Designing a minibinder for a YqgF/RNase H-like protein

The target was a YqgF/RNase H-like domain-containing protein from Moraxellaceae.

Target sequence: MIRVGIDCGVKTGFAVATKGVLNRVETLTITKAMEAVKELHGQDPDLVVRIEDARLRKWFGRIDAEQAKYGAGVREGMGSVKRDCSIWEQFCKEQGIKFDLVHPAANMTKTKDAYFKKITGWVGRTSEHSRDAAMLIFGRLK

Starting binder sequence: QPNMFYYIELFLGQPEFRAEYDAIQADHKRKMAEAERRAREAAGGAPIDPDEASPESMQVFDELMASLQALVRRFQQ

The two are predicted to dock like this:
Amino acid sequence: MIRVGIDCGVKTGFAVATKGVLNRVETLTITKAMEAVKELHGQDPDLVVRIEDARLRKWFGRIDAEQAKYGAGVREGMGSVKRDCSIWEQFCKEQGIKFDLVHPAANMTKTKDAYFKKITGWVGRTSEHSRDAAMLIFGRLK
Amino acid sequence: QPNMFYYIELFLGQPEFRAEYDAIQADHKRKMAEAERRAREAAGGAPIDPDEASPESMQVFDELMASLQALVRRFQQ
């Protein structure tokens, strides 16, 4: 079974795994990532997309003091990521593609490239976005 | 077989696990900040590749992985 990891944003983290083994770890535009997901879904209708859901950061109902320190531009960027998560959810629903919404706390490692390669054995270029996407799917069985 | 990260995601809904997980992460953040500070001092102002890890920061990362694995194993029992 194919799993796709999505780290929402204009620079979309995109990763693909089969039975927890990473095949792709990339940074794409949102439209290129969606095209890739549609193509993979055509190959494996049981494909599951795992989306880190930035909307869940406010699960407890309050912006903490650390978030309040950010300027307006950073807060606008955070809102854009949340909107992109909603678009990804809508896309999967409209296409009949199975998906999970993953809590950000569950993606528990900020991984530098060195740590990511040590965990996964991945060889090749990565970005923060592609590493975050890969960690949504690495080591999952199905 | 599922790995440690699968079980972390599974157990994060349990308050006791989440409390210990958050404590491990907070301790890790402090240790990593110290390791990264020392690496910057050793570089003496020279540019540092943000994706490379110093020997100390790699050890701090290994300790995090070991602590998280031990936590997971306790909750699997």
């Amino acid at each position: 079974m194919i799993r796709v990891g999505i780290d929402c944003g204009v620079k979309t983290g995109f990763a693909v795994a089969t039975k927890g083994v990473l095949n792709r770890v990339e940074t794409l535009t949102i439209t290129k990532a969606m095209e890739a997901v549609k193509e993979l879904h055509g190959q494996d209708p049981d494909l599951v997309v795992r989306i880190e859901d930035a909307r869940l950061r406010k699960w407890f109902g309050r912006i903490d003091a650390e978030q309040a320190k950010y300027g307006a531009g950073v807060r606008e960027g955070m809102g854009s990521v949340k909107r992109d998560c909603s678009i990804w959810e809508q896309f999967c629903k409209e296409q009949g593609i199975k998906f999970d919404l993953v809590h950000p706390a569950a993606n528990m490692t900020k991984t530098k490239d060195a740590y990511f390669k040590k965990i996964t054995g991945w060889v090749g270029r990565t970005s923060e976005h592609s590493r975050d996407a890969a960690m949504l799917i690495f080591g999952r069985l199905k | 077989q599922p790995n440690m990260f699968y079980y972390i995601e599974l157990f994060l809904g349990q308050p006791e696990f989440r409390a210990e997980y958050d404590a491990i992460q907070a301790d890790h953040k402090r240790k990593m900040a110290e390791a990264e500070r020392r690496a910057r001092e050793a570089a003496g102002g020279a540019p540092i590749d943000p994706d490379e890890a110093s020997p100390e920061s790699m050890q701090v990362f290994d300790e995090l992985m070991a602590s998280l694995q031990a936590l997971v194993r306790r909750f699997q029992q």

All structures and outcomes described here were computed rather than measured, and real binding may differ.

1. When F61Y was introduced into the starting binder, predicted binding improved. In helix 3, the phenylalanine had rested against target Y115 and I119. The tyrosine lay against target T111, K112 and Y115 and hydrogen-bonded to the backbone of K110 and K112, so its added hydroxyl probably anchored the ring to that loop. Binder Q25 also gained a hydrogen bond to target T109. This variant became the current lead.

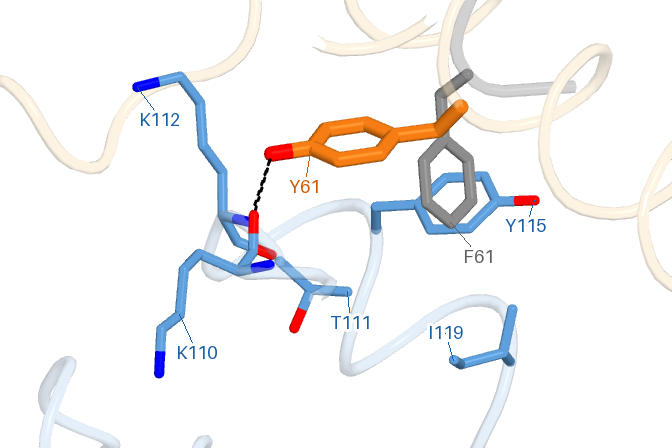
F61Y, with the old side chain in gray, the new one in orange, and target K110, T111, K112, Y115 and I119 in blue. In every panel, a dashed line is a polar contact in that particular model; the text counts only contacts that most of the models share.

2. P50D in a binder loop, compared with the current lead, produced about equivalent predicted binding. A backbone hydrogen bond to target K112 gave way to a salt bridge with target R131, while binder A53 lost touch with K112. Gains and losses may have cancelled, and the mutation was not kept.

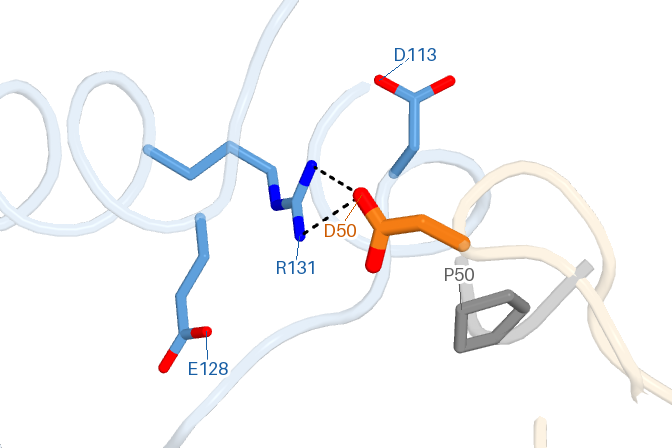
P50D near target D113, E128 and R131, with the old binder laid onto the new pose.

3. I'd call N3R a predicted winner for binding the target. In helix 1, the asparagine had only grazed target G139, and the arginine only grazed G139 and K142. The benefit may have been indirect, since binder Y6 gained a backbone-to-backbone hydrogen bond with target G139 and settled against R140 and K142. N3R joined F61Y in the current lead.

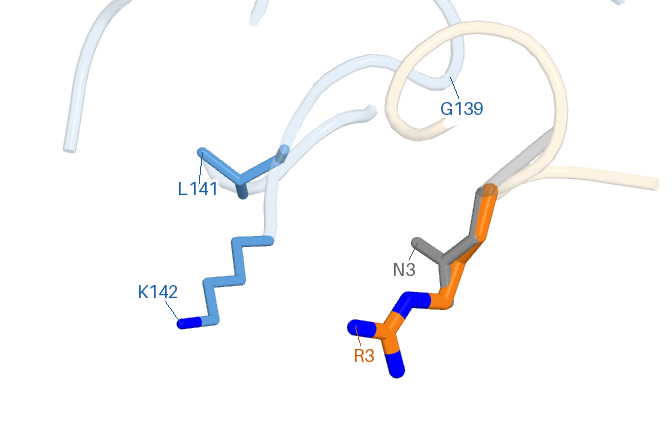
N3R beside target G139, L141 and K142.

4. Predicted affinity after F5Y stood about level with that of the current lead. This helix 1 ring kept target M135 and R140 as neighbors but lost F138, while binder Y21 picked up target M108. The new hydroxyl found no hydrogen bond to the target, which may explain the lack of benefit. The lead was unchanged.

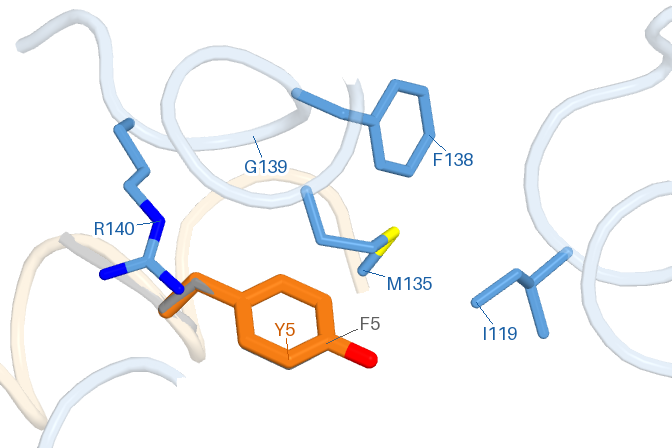
F5Y among target I119, M135, F138, G139 and R140.

5. The Y21M variant was predicted to bind the target worse. From helix 2, the tyrosine had leaned on target A105 and hydrogen-bonded to its backbone. Methionine, having no hydroxyl to offer, touched target M108 instead, and binder Y6 lost its hold on target G139, R140 and K142. New nonpolar contacts from helix 3 apparently could not compensate. Y21 stayed.

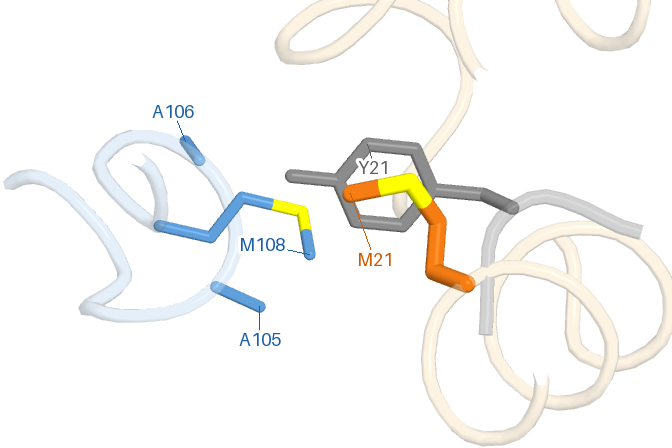
Y21M with target A105, A106 and M108.

6. Think of Y61F as a large downgrade to predicted binding. Undoing the first step returned the ring to target Y115 and I119 and removed its hydrogen bonds to the backbone of K110 and K112. Since the side chains differ only by a hydroxyl, this supported that group's role as an anchor. The current lead kept Y61.

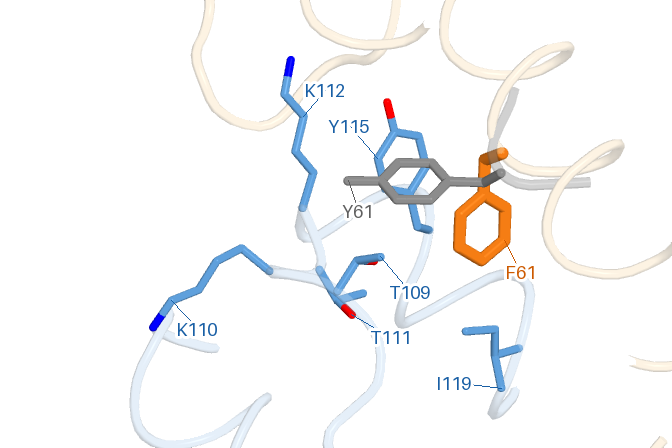
Y61F alongside target T109 to K112, Y115 and I119.

7. When R18H+A53M was introduced into the current lead, predicted binding weakened. In helix 2, arginine had brushed target H103 and A105, and histidine brushed only A105. At loop position 53, methionine added target A114 and Y115 to alanine's contact with K112. Nearby, however, binder P50 lost its backbone hydrogen bond to target K112, and binder D51 its salt bridge to target R131. Extra bulk may have displaced the loop, but neither mutation was tested alone, and both were dropped.

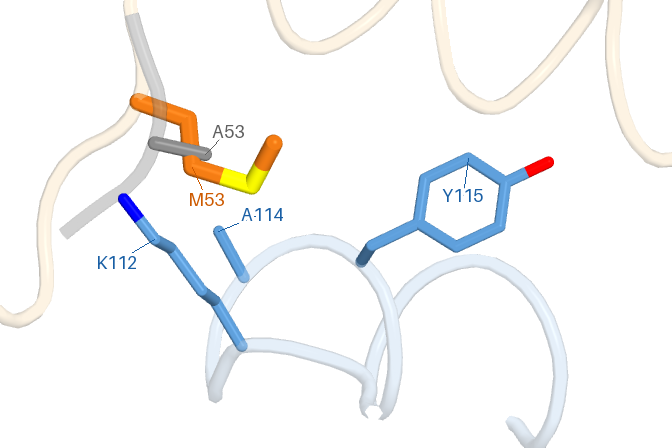
A53M beside target K112, A114 and Y115.

8. F5Y+L64E, compared with the current lead, produced tighter predicted binding. In helix 3, leucine had simply touched target T109, whereas glutamate also hydrogen-bonded to it, a natural pairing for a polar threonine. Binder H28 reached T109 too, and Y5 added target G139 to the old ring's contacts. F5Y alone had been neutral in step 4, which pointed to L64E, either by itself or in cooperation with Y5. Both were carried forward.

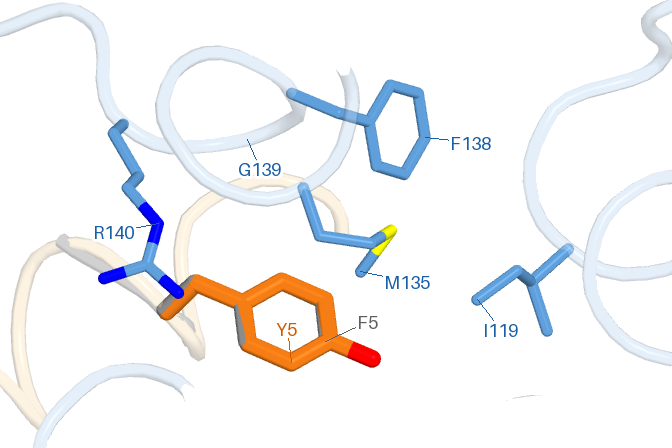
F5Y near target I119, M135, F138, G139 and R140.

9. I'd call E52D neutral for predicted binding. Both glutamate and the shorter aspartate merely skimmed target K112 from a binder loop. With the charge preserved and so little contact at stake, side-chain length seemed unimportant here. The current lead retained E52.

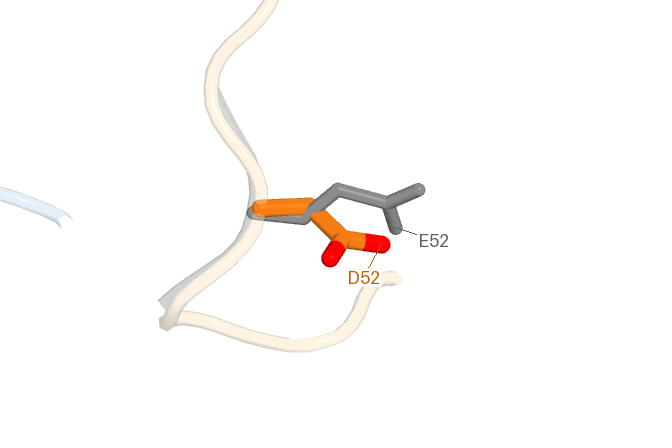
E52D, with no target residue close enough to be drawn.

10. Modelled affinity after L12M+E64R stood below that of the current lead. In helix 1, leucine had covered target A105 and A106, while methionine held only A105. Arginine at 64 gave up glutamate's hydrogen bond to target T109 and scarcely reached M108, and binder Q25 and H28 also let go of T109. This step could not apportion the loss between the mutations, and neither was kept.

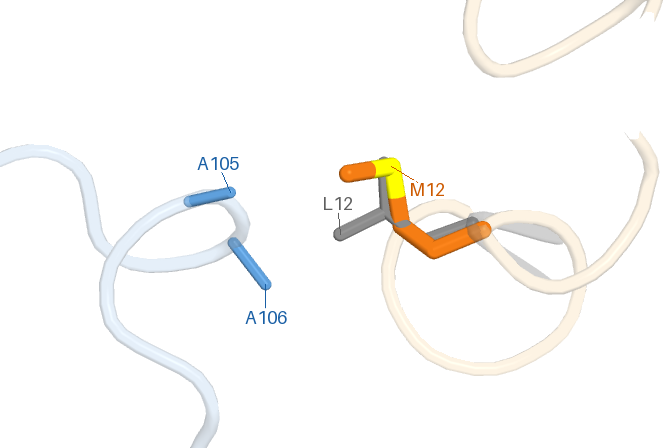
L12M opposite target A105 and A106.

11. The Y5D+Y6S variant was expected to bind the target worse. Aspartate left the ring's partners, target M135 and F138, for a salt bridge with R140 and hydrogen bonds to the backbone of R140 and L141. Serine kept none of Y6's contacts with target G139, R140 and K142, and binder E9 lost its own salt bridge to R140. The new polar bonds apparently did not repay these losses, so both tyrosines stayed.

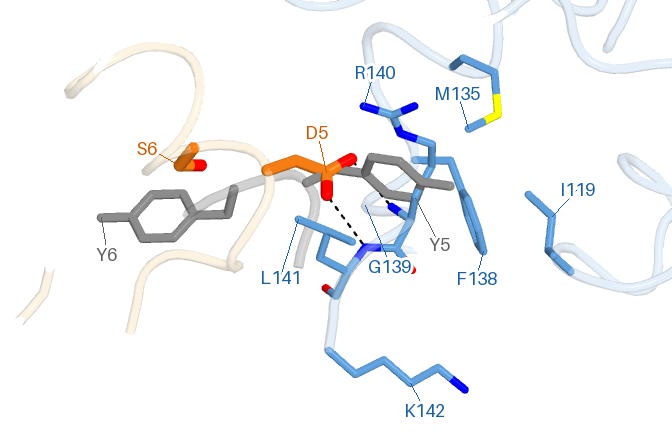
Y5D+Y6S with target I119, M135 and F138 to K142.

12. Think of L12F as a major downgrade to modelled binding. Like leucine, phenylalanine sat against target A105 and A106, so the contacts did not explain the drop. Perhaps a rigid ring fitted poorly over those small alanines. The current lead was unchanged.

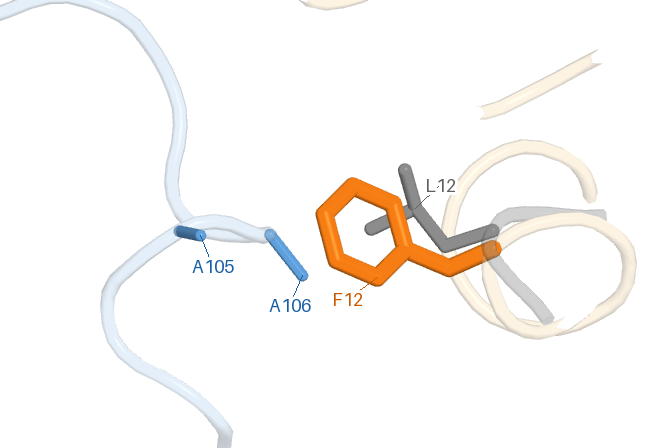
L12F beside target A105 and A106.

13. When M58W was introduced into the current lead, predicted binding weakened sharply. This helix 3 methionine had lain against target A114 and Y115, and tryptophan reached K118 as well. Elsewhere, binder H28 lost target T109 and binder A53 lost target K112. The bulky indole may have disturbed the surrounding fit, and M58 was retained.

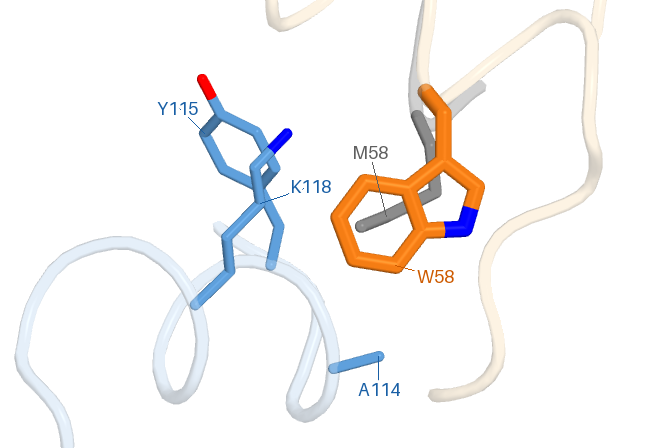
M58W with target A114, Y115 and K118.

14. Y5E+D51Q, compared with the current lead, produced far looser predicted binding. The variant could not be placed reliably on the target, so its contacts were unknown. The mutations removed the ring that had met target M135 and F138 and the loop charge that had paired with target R131. Either loss could have mattered, and neither mutation was adopted.

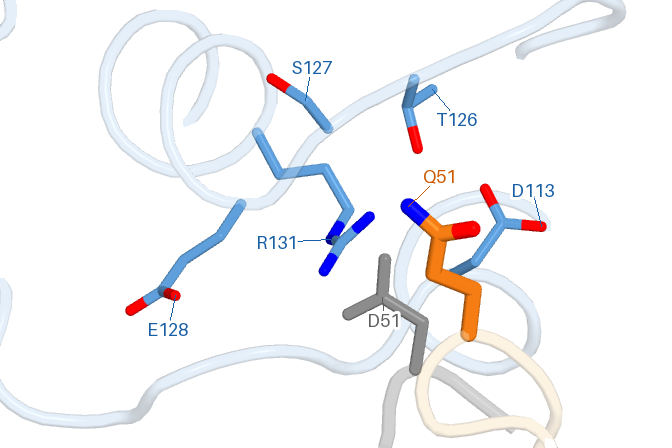
D51Q near target D113, T126, S127, E128 and R131, with the variant laid onto the earlier design's pose.

15. I'd call L12M, on its own, a heavy loser for predicted binding. Leucine's packing against target A105 and A106 dwindled to a glancing touch on A105, suggesting that its branched shape mattered beyond mere hydrophobicity. This mutation was enough to account for the loss in step 10, so E64R could not be assumed harmful. L12 stayed.

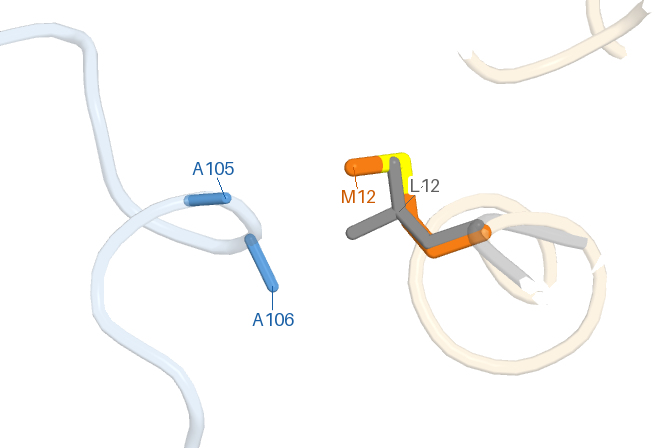
L12M near target A105 and A106.

16. Computed affinity after L12W+K29W stood far below that of the current lead. Tryptophan at 12 still met target A105 and A106, while position 29, in helix 2, traded a faint contact with target M108 for packing against K110. Binder Y6 came away from target G139, R140 and K142. The result fitted a preference for leucine at 12, although K29W's share was unresolved. Both mutations were discarded.

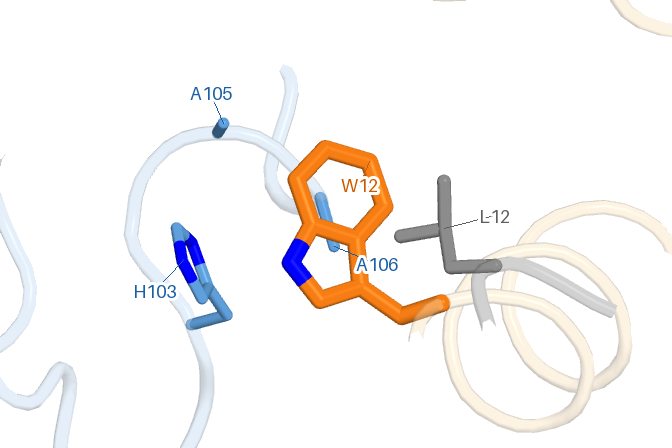
L12W with target H103, A105 and A106.

17. The Y61F variant, now made in a lead carrying Y5 and E64, was again predicted to bind far worse. The ring lost its hydrogen bonds to the backbone of target K110 and K112 and lay against Y115, K118 and I119. Binder Q25 also lost target M108 and T109. The gains of step 8 seemed no substitute for the hydroxyl, and Y61 remained.

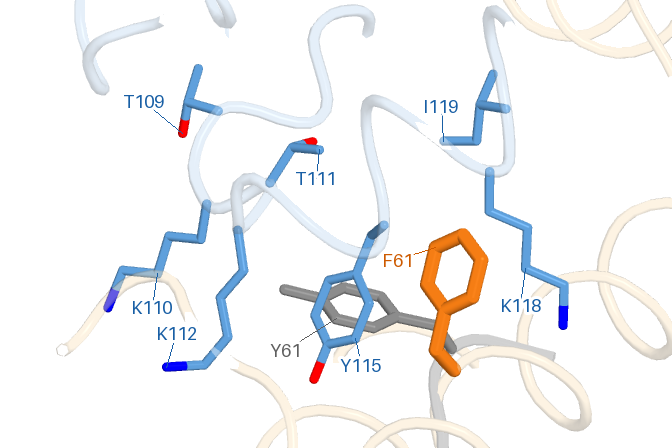
Y61F among target T109 to K112, Y115, K118 and I119.

18. Think of Y5F+P50D as a steep downgrade to expected binding. The ring at 5 exchanged target G139 for M108, and position 50 again swapped its backbone hydrogen bond to target K112 for a salt bridge with R131. Binder Q25 lost its hydrogen bond to target T109. Exchanges between these same residues had been neutral in steps 2 and 4, so the cost probably depended on their combination or on the presence of E64. The current lead stood.

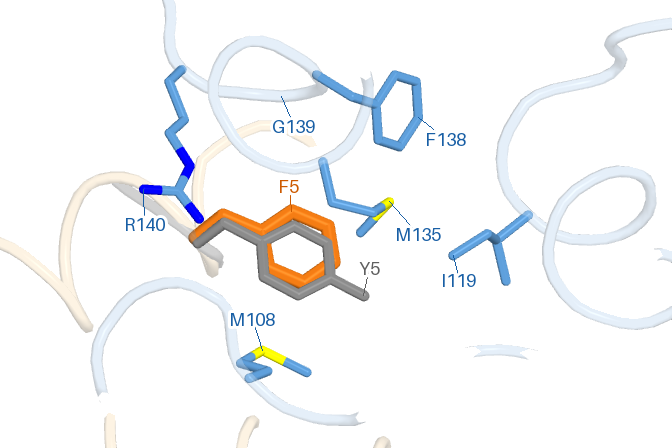
Y5F beside target M108, I119, M135 and F138 to R140.

19. When Y61V was introduced into the current lead, predicted binding was greatly weakened. Valine kept only target Y115, losing the contacts from T109 to K112, including the backbone hydrogen bonds. Binder M32, A53 and S57 gained contacts with target Y115, but these apparently could not replace tyrosine's reach and hydroxyl. The mutation was not kept.

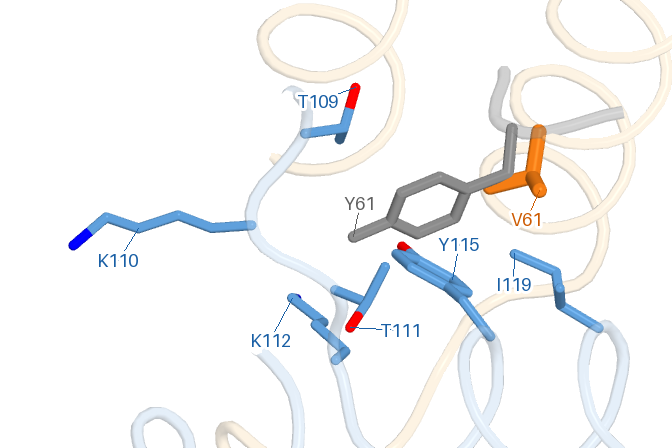
Y61V with target T109 to K112, Y115 and I119.

The best design overall was the lead from step 8, carrying N3R+F5Y+F61Y+L64E. It was predicted to bind far better than the starting design, and its interface was modelled with confidence.

Final binder sequence: QPRMYYYIELFLGQPEFRAEYDAIQADHKRKMAEAERRAREAAGGAPIDPDEASPESMQVYDEEMASLQALVRRFQQ

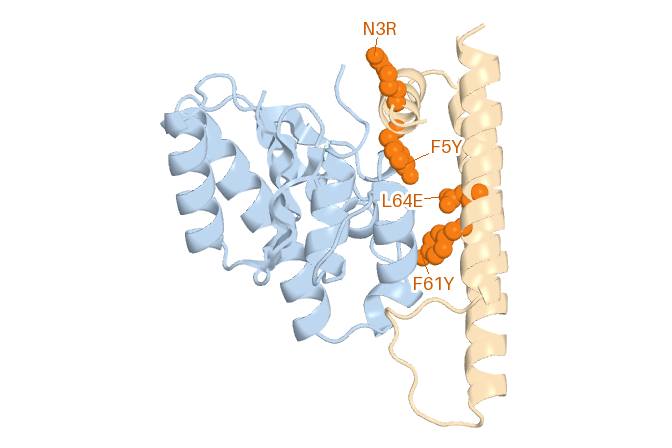
The whole final complex, with the target in pale blue, the binder in pale orange, and side chains that differ from the start as orange spheres.

The predictions favored a binder that engaged the target's backbone as well as its side chains. The clearest case was tyrosine at binder position 61, with its ring against target Y115 and hydrogen bonds to the backbone of K110 and K112. Tyrosine at 21 played a similar part at target A105, and binder Y6 met target G139 backbone to backbone, perhaps helped by arginine at 3. Around target T109, the favored design placed polar partners: E64, Q25 and H28.

For packing, the predictions favored leucine at binder position 12 over target A105 and A106, methionine at 58 against target A114 and Y115, and an aromatic ring at 5, tyrosine in the best design, beside target M135 and F138. Acidic binder residues matched the target's positive charges, E9 with R50 and R140, E36 with K112, D51 with R131, and D62 with K118, although none of these was tested alone.

The predictions argued against removing the hydroxyl at binder position 61, placing methionine at 21, exchanging leucine at 12 for an aromatic or unbranched side chain, and enlarging 58 to tryptophan. Variants that gave up the ring at 5 also fared worse, always alongside another mutation. An added contact seldom helped predicted binding when it came at the expense of an existing hydrogen bond to the target's backbone.